# Designing an antibody against a Chloroflexota dioxygenase

A histidine, set in a loop between a cysteine and an isoleucine, meets both chains of the starting antibody Fv. It belongs to the target, 3-phenylpropionate/trans-cinnamate dioxygenase from Chloroflexota, shown here as what may be a single domain.

Target: MTDGFKVAEVGDVEPGQMIMVEVKSEQILLANVDGEIFAVNGVCTHAGCSLYGGGLEGNLVECPCHIAVFDVKTGAAISGPAMESIESYPVRIDGKDVIVTLE

Starting design: VH: EVQLLESGGGLVQPGGSLRLSCAVSGIDVSKTPSNWVRQAPGKGLEWIGIISLLSQTYYATWAKGRFTISRDNSKNTVYLQMNSLRAEDTAVYYCARADLEYNDDWAFGLWGQGTLVTVSS VL: DIQMTQSPSSVSASVGDRVTITCQSSPSDDIFPVSWYQQKPGKAPKLLIYEASNLQSGVPSRFSGSGSGTDFTLTISSLQPEDFATYYCGGELLLEPLYTFGGGTKVEIK

In silico complex, binder last:
Amino acid sequence: MTDGFKVAEVGDVEPGQMIMVEVKSEQILLANVDGEIFAVNGVCTHAGCSLYGGGLEGNLVECPCHIAVFDVKTGAAISGPAMESIESYPVRIDGKDVIVTLE
Amino acid sequence: EVQLLESGGGLVQPGGSLRLSCAVSGIDVSKTPSNWVRQAPGKGLEWIGIISLLSQTYYATWAKGRFTISRDNSKNTVYLQMNSLRAEDTAVYYCARADLEYNDDWAFGLWGQGTLVTVSS
Amino acid sequence: DIQMTQSPSSVSASVGDRVTITCQSSPSDDIFPVSWYQQKPGKAPKLLIYEASNLQSGVPSRFSGSGSGTDFTLTISSLQPEDFATYYCGGELLLEPLYTFGGGTKVEIK
Repeated sequence: MTDGFKVAEVGDVEPGQMIMVEVKSEQILLANVDGEIFAVNGVCTHAGCSLYGGGLEGNLVECPCHIAVFDVKTGAAISGPAMESIESYPVRIDGKDVIVTLE
Repeated sequence: EVQLLESGGGLVQPGGSLRLSCAVSGIDVSKTPSNWVRQAPGKGLEWIGIISLLSQTYYATWAKGRFTISRDNSKNTVYLQMNSLRAEDTAVYYCARADLEYNDDWAFGLWGQGTLVTVSS
Repeated sequence: DIQMTQSPSSVSASVGDRVTITCQSSPSDDIFPVSWYQQKPGKAPKLLIYEASNLQSGVPSRFSGSGSGTDFTLTISSLQPEDFATYYCGGELLLEPLYTFGGGTKVEIK
């Protein structure tokens, strides 16, 4: 049974912004899309670059190294050169705590 | 049928400015990054820069500061603004992008016919 | 910026000959698998090969690509009259969203 981890508070990431947090040696990207927080693995599947250094527009994050694009809601690879999706993690809000489930 | 059509080339004096257009038809310009590439007469291909899906722009070192890429999704068009032009900027200018048949955005399967820019007194 | 060195700069060959063109990045290890382009006089380039070895749709099977790391090769197994052209490799840098082309190889039919 995998419990959630508190990784942030709701106010730590404003709408349209991202933050990177580390939990259990995993790099987790938190993205606020229109007031809803999503969590994905923060490492691009193409060349291993950090997605935190890239851009976010709507639900799309763009890797700064080769401009691969991922959907932060699902982790899906949207535009090459990356072909593999990044891992997406369940998020729940408990009070003001942002809780992420790692599996 | 997919077409990329460059326009706006012509004769310009050194120090002048020129804006090139790449009108895209048959494909949504916003779904794949767009590139500008030039070729001086009798010379090889030279990559200028790219505009990404999220409108981030990246340029070859020699182009930074003088050349600017932009995109107007409502007109399905990509632009290249060229400033402080010099004789060595004389070239055919192409827009280029990946085809939708594969996932490598850096493999340019679609090209326009090019537009000639001549920088001369 | 990274330099892509193509060899040879030109080659004269007869119809039916095997032609091999190489592309090497410098500095080493800074480029992803290359694409290969064909360009005929007065025309835009045409993509032949992407990701080093994948043949683009509609390209004849006499064209093939190989290589990895810093060394890549385009091969024409049996040269045809319509293959008279200039060939370019091109690739993106490993850690930056930047691109470069090789200097080109002109293939002339004897």

All structures are modeled, and every effect on binding is an estimate that no experiment has tested.

Numbering is sequential along each chain. Binder residues are labelled heavy-chain or light-chain, and the others, including that histidine, H66, are the target's. Each step edits the reference, the best design so far.

## Step 1: Heavy-chain 53

Would the binder bind better or worse after heavy-chain L53->K?

Result: Worse, the prediction says. In CDR-H2, the leucine rests against V69 on a target strand. With lysine, the complex cannot be placed with confidence. A charge plausibly suits this nonpolar contact poorly.

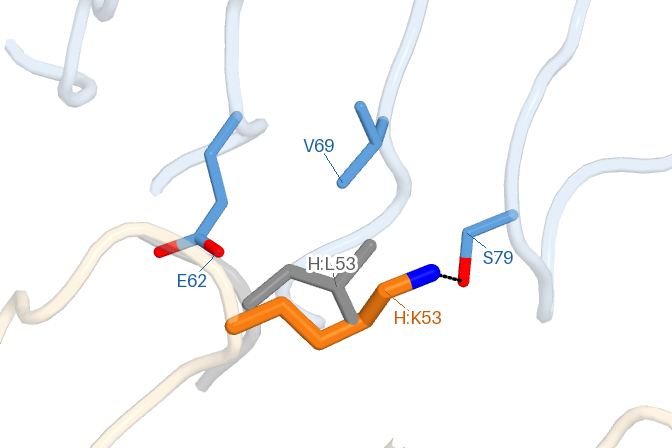
Heavy-chain L53->K near E62, V69 and S79, with the old side chain gray, the new one orange and target residues blue. Dashes in these pictures mark polar contacts in a single prediction; some don't hold up in repeat predictions, and the text doesn't count them.

## Step 2: Heavy-chain 53, light-chain 96

True or false: would heavy-chain L53->M with light-chain E96->P favor binding?

Result: False; predicted binding is about the same. Methionine, flexible and nonpolar, keeps V69 and also reaches I78. In CDR-L3, the glutamate grazes C65 and H66, the proline only C65. Heavy-chain N103 gains hydrogen bonds to the G80 and A82 backbones and touches M83, without net benefit.

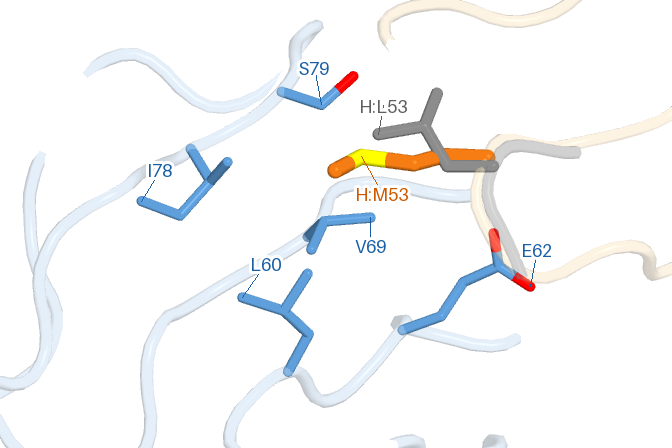
Heavy-chain L53->M with L60, E62, V69, I78 and S79.

## Step 3: Light-chain 95 and 97

How do light-chain L95->F and P97->E affect binding strength?

Result: Predicted strength is essentially unaffected. In CDR-L3, the leucine brushes C49, C65 and H66, and the proline lies against C65. Neither replacement holds a contact, and light-chain L94 loses its hydrogen bond to H66. New contacts may compensate: heavy-chain Q56 and Y58 with E62, and heavy-chain N103 with M83.

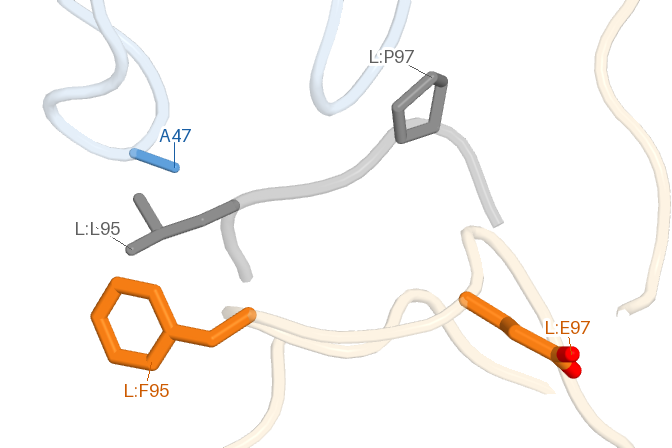
Light-chain L95->F and P97->E near A47, with the old binder laid onto the new pose.

## Step 4: Heavy-chain 53

Does heavy-chain L53->I do anything to binding?

Result: Not really; it is predicted to be neutral. Isoleucine covers V69 as leucine does, suggesting that nonpolar character matters more here than branching. Heavy-chain Q56 and N103 pick up E62 and M83, respectively, to no evident advantage.

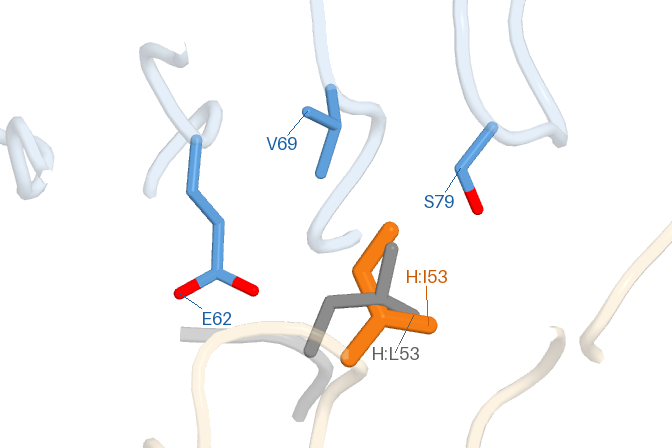
Heavy-chain L53->I with E62, V69 and S79.

## Step 5: Heavy-chain 28, light-chain 32

Does heavy-chain D28->A with light-chain F32->I improve binding, or is it a liability?

Result: Neither; the pair is computed to be neutral. The CDR-H1 position has no lasting target contact with either residue. In CDR-L1, phenylalanine sits against H46, A47 and H66. Isoleucine gives up A47 but keeps both histidines, which may be enough.

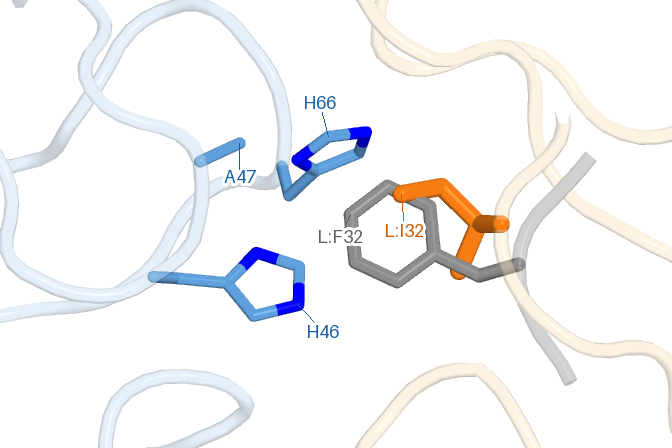
Light-chain F32->I with H46, A47 and H66.

## Step 6: Heavy-chain 52 and 53

Would binding be better or worse after heavy-chain S52->D and L53->Y?

Result: Far worse, by prediction. The serine hydrogen-bonds to E62 and touches I67, while the leucine covers V69. After the edits, no reliable pose emerges. Aspartate may repel E62, and tyrosine may be too bulky, but their effects cannot be separated.

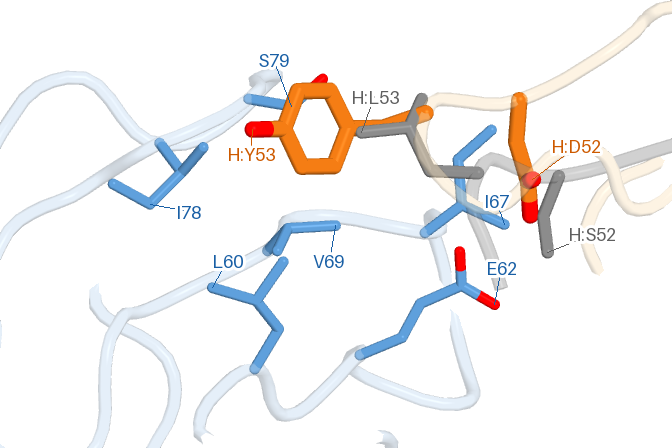
Heavy-chain S52->D and L53->Y with L60, E62, I67, V69, I78 and S79.

## Step 7: Heavy-chain 105

True or false: would heavy-chain D105->P favor binding?

Result: True, in the model, and this design becomes the reference. The CDR-H3 aspartate hydrogen-bonds to S79 and touches G80. Proline trades that bond for packing against I67, G80 and P81. Its nonpolar ring probably suits this patch and may stiffen the loop. The gain comes although heavy-chain I50 leaves I67 and heavy-chain W106 leaves P81.

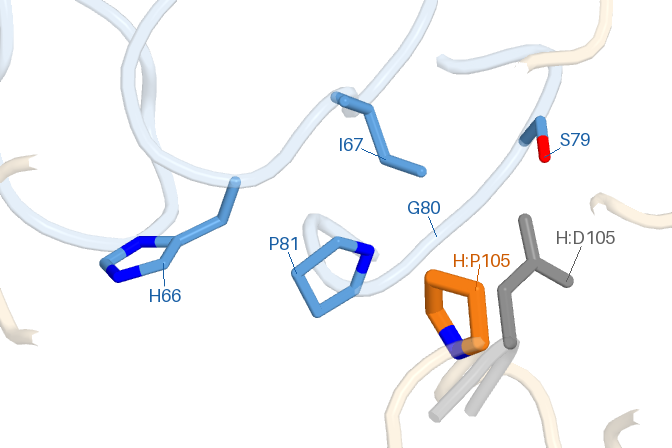
Heavy-chain D105->P with H66, I67, S79, G80 and P81.

## Step 8: Heavy-chain 104 and 105

What impact do heavy-chain D104->S and P105->D have on binding strength?

Result: Predicted strength decreases. Serine loses the aspartate's faint contact with P81. The restored aspartate at heavy-chain 105 only skims S79 and G80, and heavy-chain W106 stops packing against H66. Losing the proline is a likely cause, given step 7, though the serine may contribute.

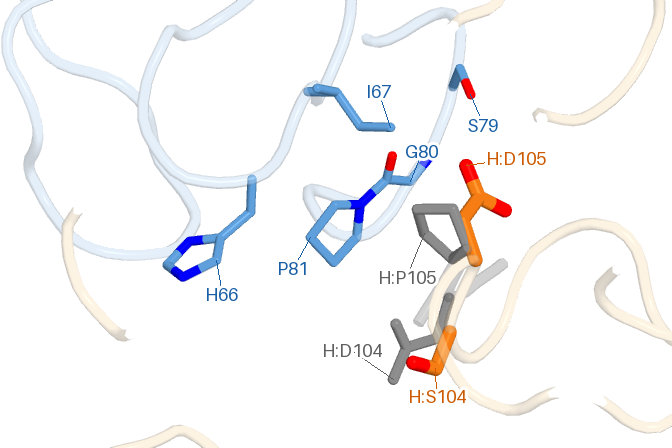
Heavy-chain D104->S and P105->D with H66, I67, S79, G80 and P81.

## Step 9: Heavy-chain 54

Does heavy-chain L54->I change binding at all?

Result: Not really; the prediction is neutral. The CDR-H2 leucine lies across E57, L60 and E62, with a backbone hydrogen bond to E62. Isoleucine keeps that packing and adds G55 but loses the bond, while heavy-chain Y58 gains one to E62. The exchanges appear to balance, and the edit is not kept here.

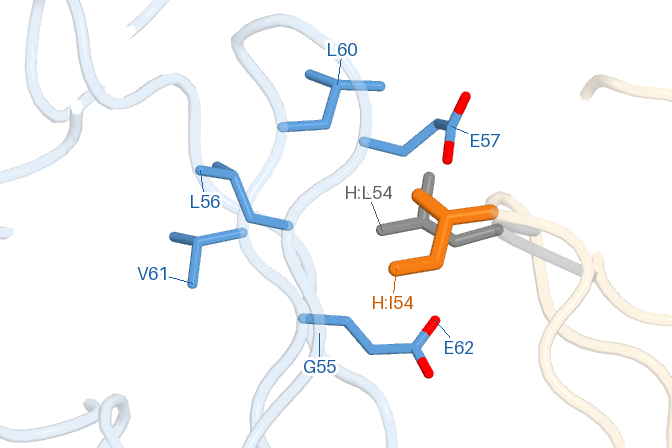
Heavy-chain L54->I with G55, E57, L60 and E62.

## Step 10: Heavy-chain 106, light-chain 32

Do heavy-chain W106->S and light-chain F32->Q improve binding, or are they a liability?

Result: Neither; modeled binding is similar. The CDR-H3 tryptophan hydrogen-bonds to the H66 backbone and packs against H66 and I67, all of which serine gives up. Glutamine keeps the phenylalanine's contact with H66 but not H46. Heavy-chain L54 gains V61, heavy-chain N103 gains M83 and light-chain P97 gains I67, yet these hardly explain why losing two aromatic rings costs so little.

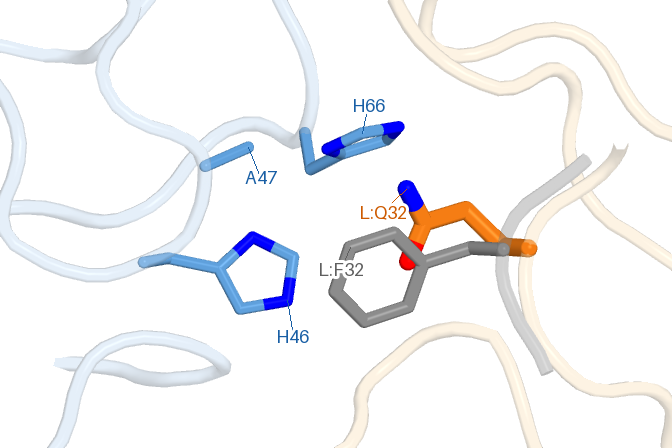
Light-chain F32->Q with H46, A47 and H66.

## Step 11: Heavy-chain 54, light-chain 33

Would the binder fare better or worse with heavy-chain L54->I and light-chain P33->I?

Result: Better, as predicted binding goes, and both edits enter the reference. Heavy-chain I54 again adds G55 and drops the backbone bond, while heavy-chain Y58 bonds to E62. Heavy-chain S52 leaves I67, and light-chain P97 leaves C65.

Since heavy-chain L54->I alone is neutral, the light-chain edit seems to matter, by itself or in combination. Neither residue at that CDR-L1 position steadily touches the target, so contacts do not explain the gain. A change in loop shape is one possibility.

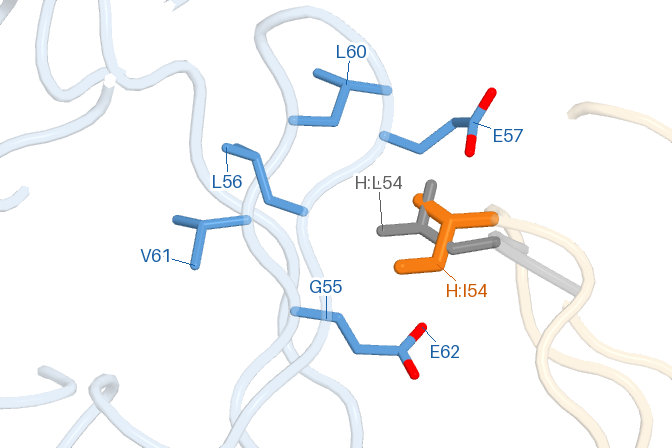
Heavy-chain L54->I with the strand residues G55, E57, L60 and E62.

## Step 12: Light-chain 32

True or false: would light-chain F32->V favor binding?

Result: False; it is predicted to disfavor binding strongly. Phenylalanine spans H46, A47 and H66, whereas valine holds none of them. Isoleucine and glutamine, tolerated in earlier paired edits, both reach H66, so valine may simply be too short.

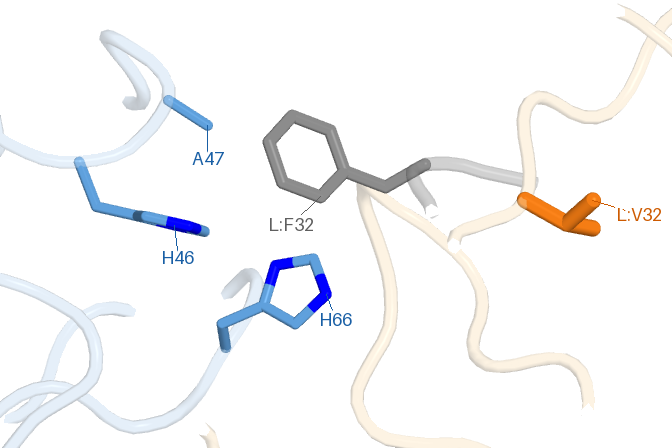
Light-chain F32->V with H46, A47 and H66.

## Step 13: Heavy-chain 106

How does heavy-chain W106->F affect binding strength?

Result: Computed strength decreases. Phenylalanine lacks tryptophan's ring NH and keeps neither the hydrogen bond to H66 nor the packing on H66 and I67. Heavy-chain P105 also loses G80. New contacts, heavy-chain I50 with I67 and heavy-chain E101 with S79 and G80, apparently fall short. Serine is tolerated in step 10, with another edit and reference, so the tryptophan's value seems to depend on context.

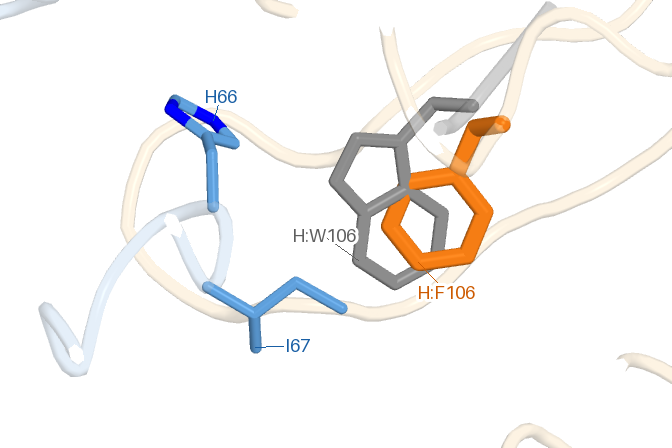
Heavy-chain W106->F with H66 and I67.

## Step 14: Heavy-chain 105

Does heavy-chain P105->A do anything to binding?

Result: Yes, it is expected to weaken it. Alanine retains I67 but loses G80 and P81. Being uncharged thus seems insufficient: the proline ring probably contributes shape or rigidity.

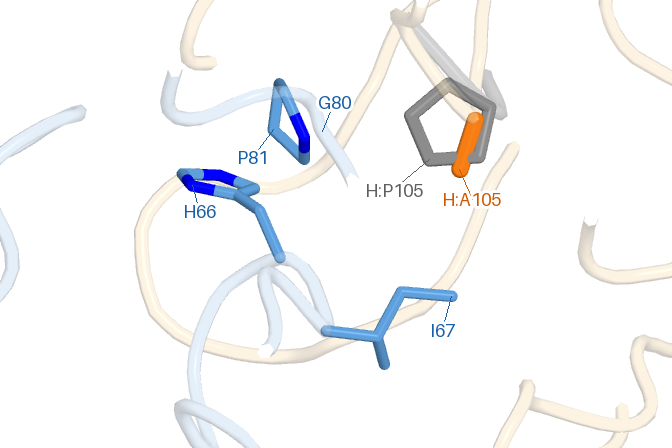
Heavy-chain P105->A with H66, I67, G80 and P81.

## Step 15: Heavy-chain 105, light-chain 93

Does heavy-chain P105->Y with light-chain L93->Y improve binding, or is it a liability?

Result: It is a large predicted liability. The heavy-chain tyrosine lies against S79 and G80, abandoning I67 and P81, and heavy-chain W106 no longer packs against H66. The CDR-L3 tyrosine preserves the leucine's backbone hydrogen bond to H66. This points toward the heavy-chain edit, though neither is tested alone.

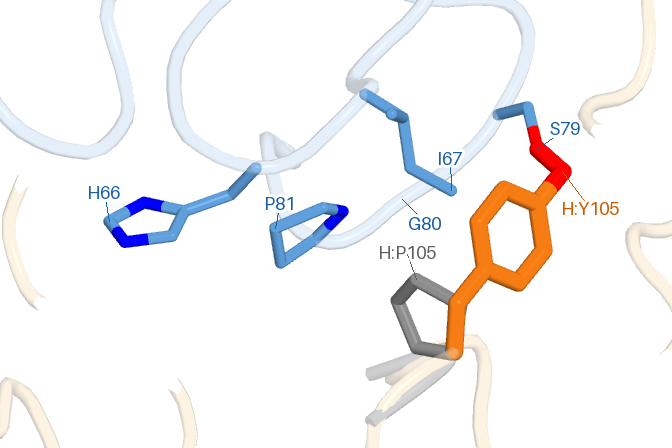
Heavy-chain P105->Y with H66, I67, S79, G80 and P81.

## Step 16: Heavy-chain 53, light-chain 97

Would binding be better or worse after heavy-chain L53->Y and light-chain P97->F?

Result: Much worse, in the model. In the reference, the leucine meets V69 and the proline I67. With two large rings in their place, no dependable pose is found. Crowding is plausible, and this tyrosine also appears in step 6, but never without another edit.

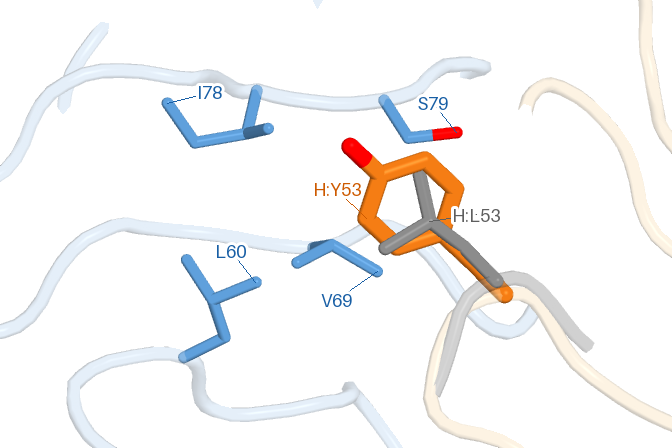
Heavy-chain L53->Y with L60, V69, I78 and S79.

## What this target wants

The best design comes from step 11 and carries heavy-chain L54->I, heavy-chain D105->P and light-chain P33->I. It is predicted to bind far better than the start, with moderate confidence in its interface.

Final design: VH: EVQLLESGGGLVQPGGSLRLSCAVSGIDVSKTPSNWVRQAPGKGLEWIGIISLISQTYYATWAKGRFTISRDNSKNTVYLQMNSLRAEDTAVYYCARADLEYNDPWAFGLWGQGTLVTVSS VL: DIQMTQSPSSVSASVGDRVTITCQSSPSDDIFIVSWYQQKPGKAPKLLIYEASNLQSGVPSRFSGSGSGTDFTLTISSLQPEDFATYYCGGELLLEPLYTFGGGTKVEIK

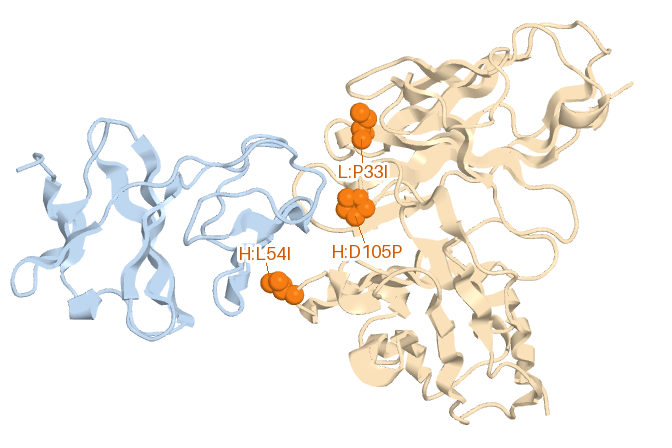
The whole final complex, with the target pale blue, the binder pale orange and side chains that differ from the start as orange spheres.

Around H66, the predictions favor a light-chain 32 side chain long enough to reach it, such as phenylalanine, and tryptophan over phenylalanine at heavy-chain 106. The backbones of light-chain L93 and L94 add hydrogen bonds to H66. Against I67, G80 and P81, proline is the best residue tried at heavy-chain 105.

Along the strands, the predictions favor a medium-sized nonpolar side chain at heavy-chain 53, facing V69. Heavy-chain S52 and Y58 offer hydroxyls to E62, and isoleucine at heavy-chain 54 is favored when paired with light-chain I33.

They disfavor lysine at heavy-chain 53, valine at light-chain 32, and alanine or aspartate at heavy-chain 105. Tyrosine at heavy-chain 53 or 105 and aspartate at heavy-chain 52 also look risky, though that evidence comes only from paired edits.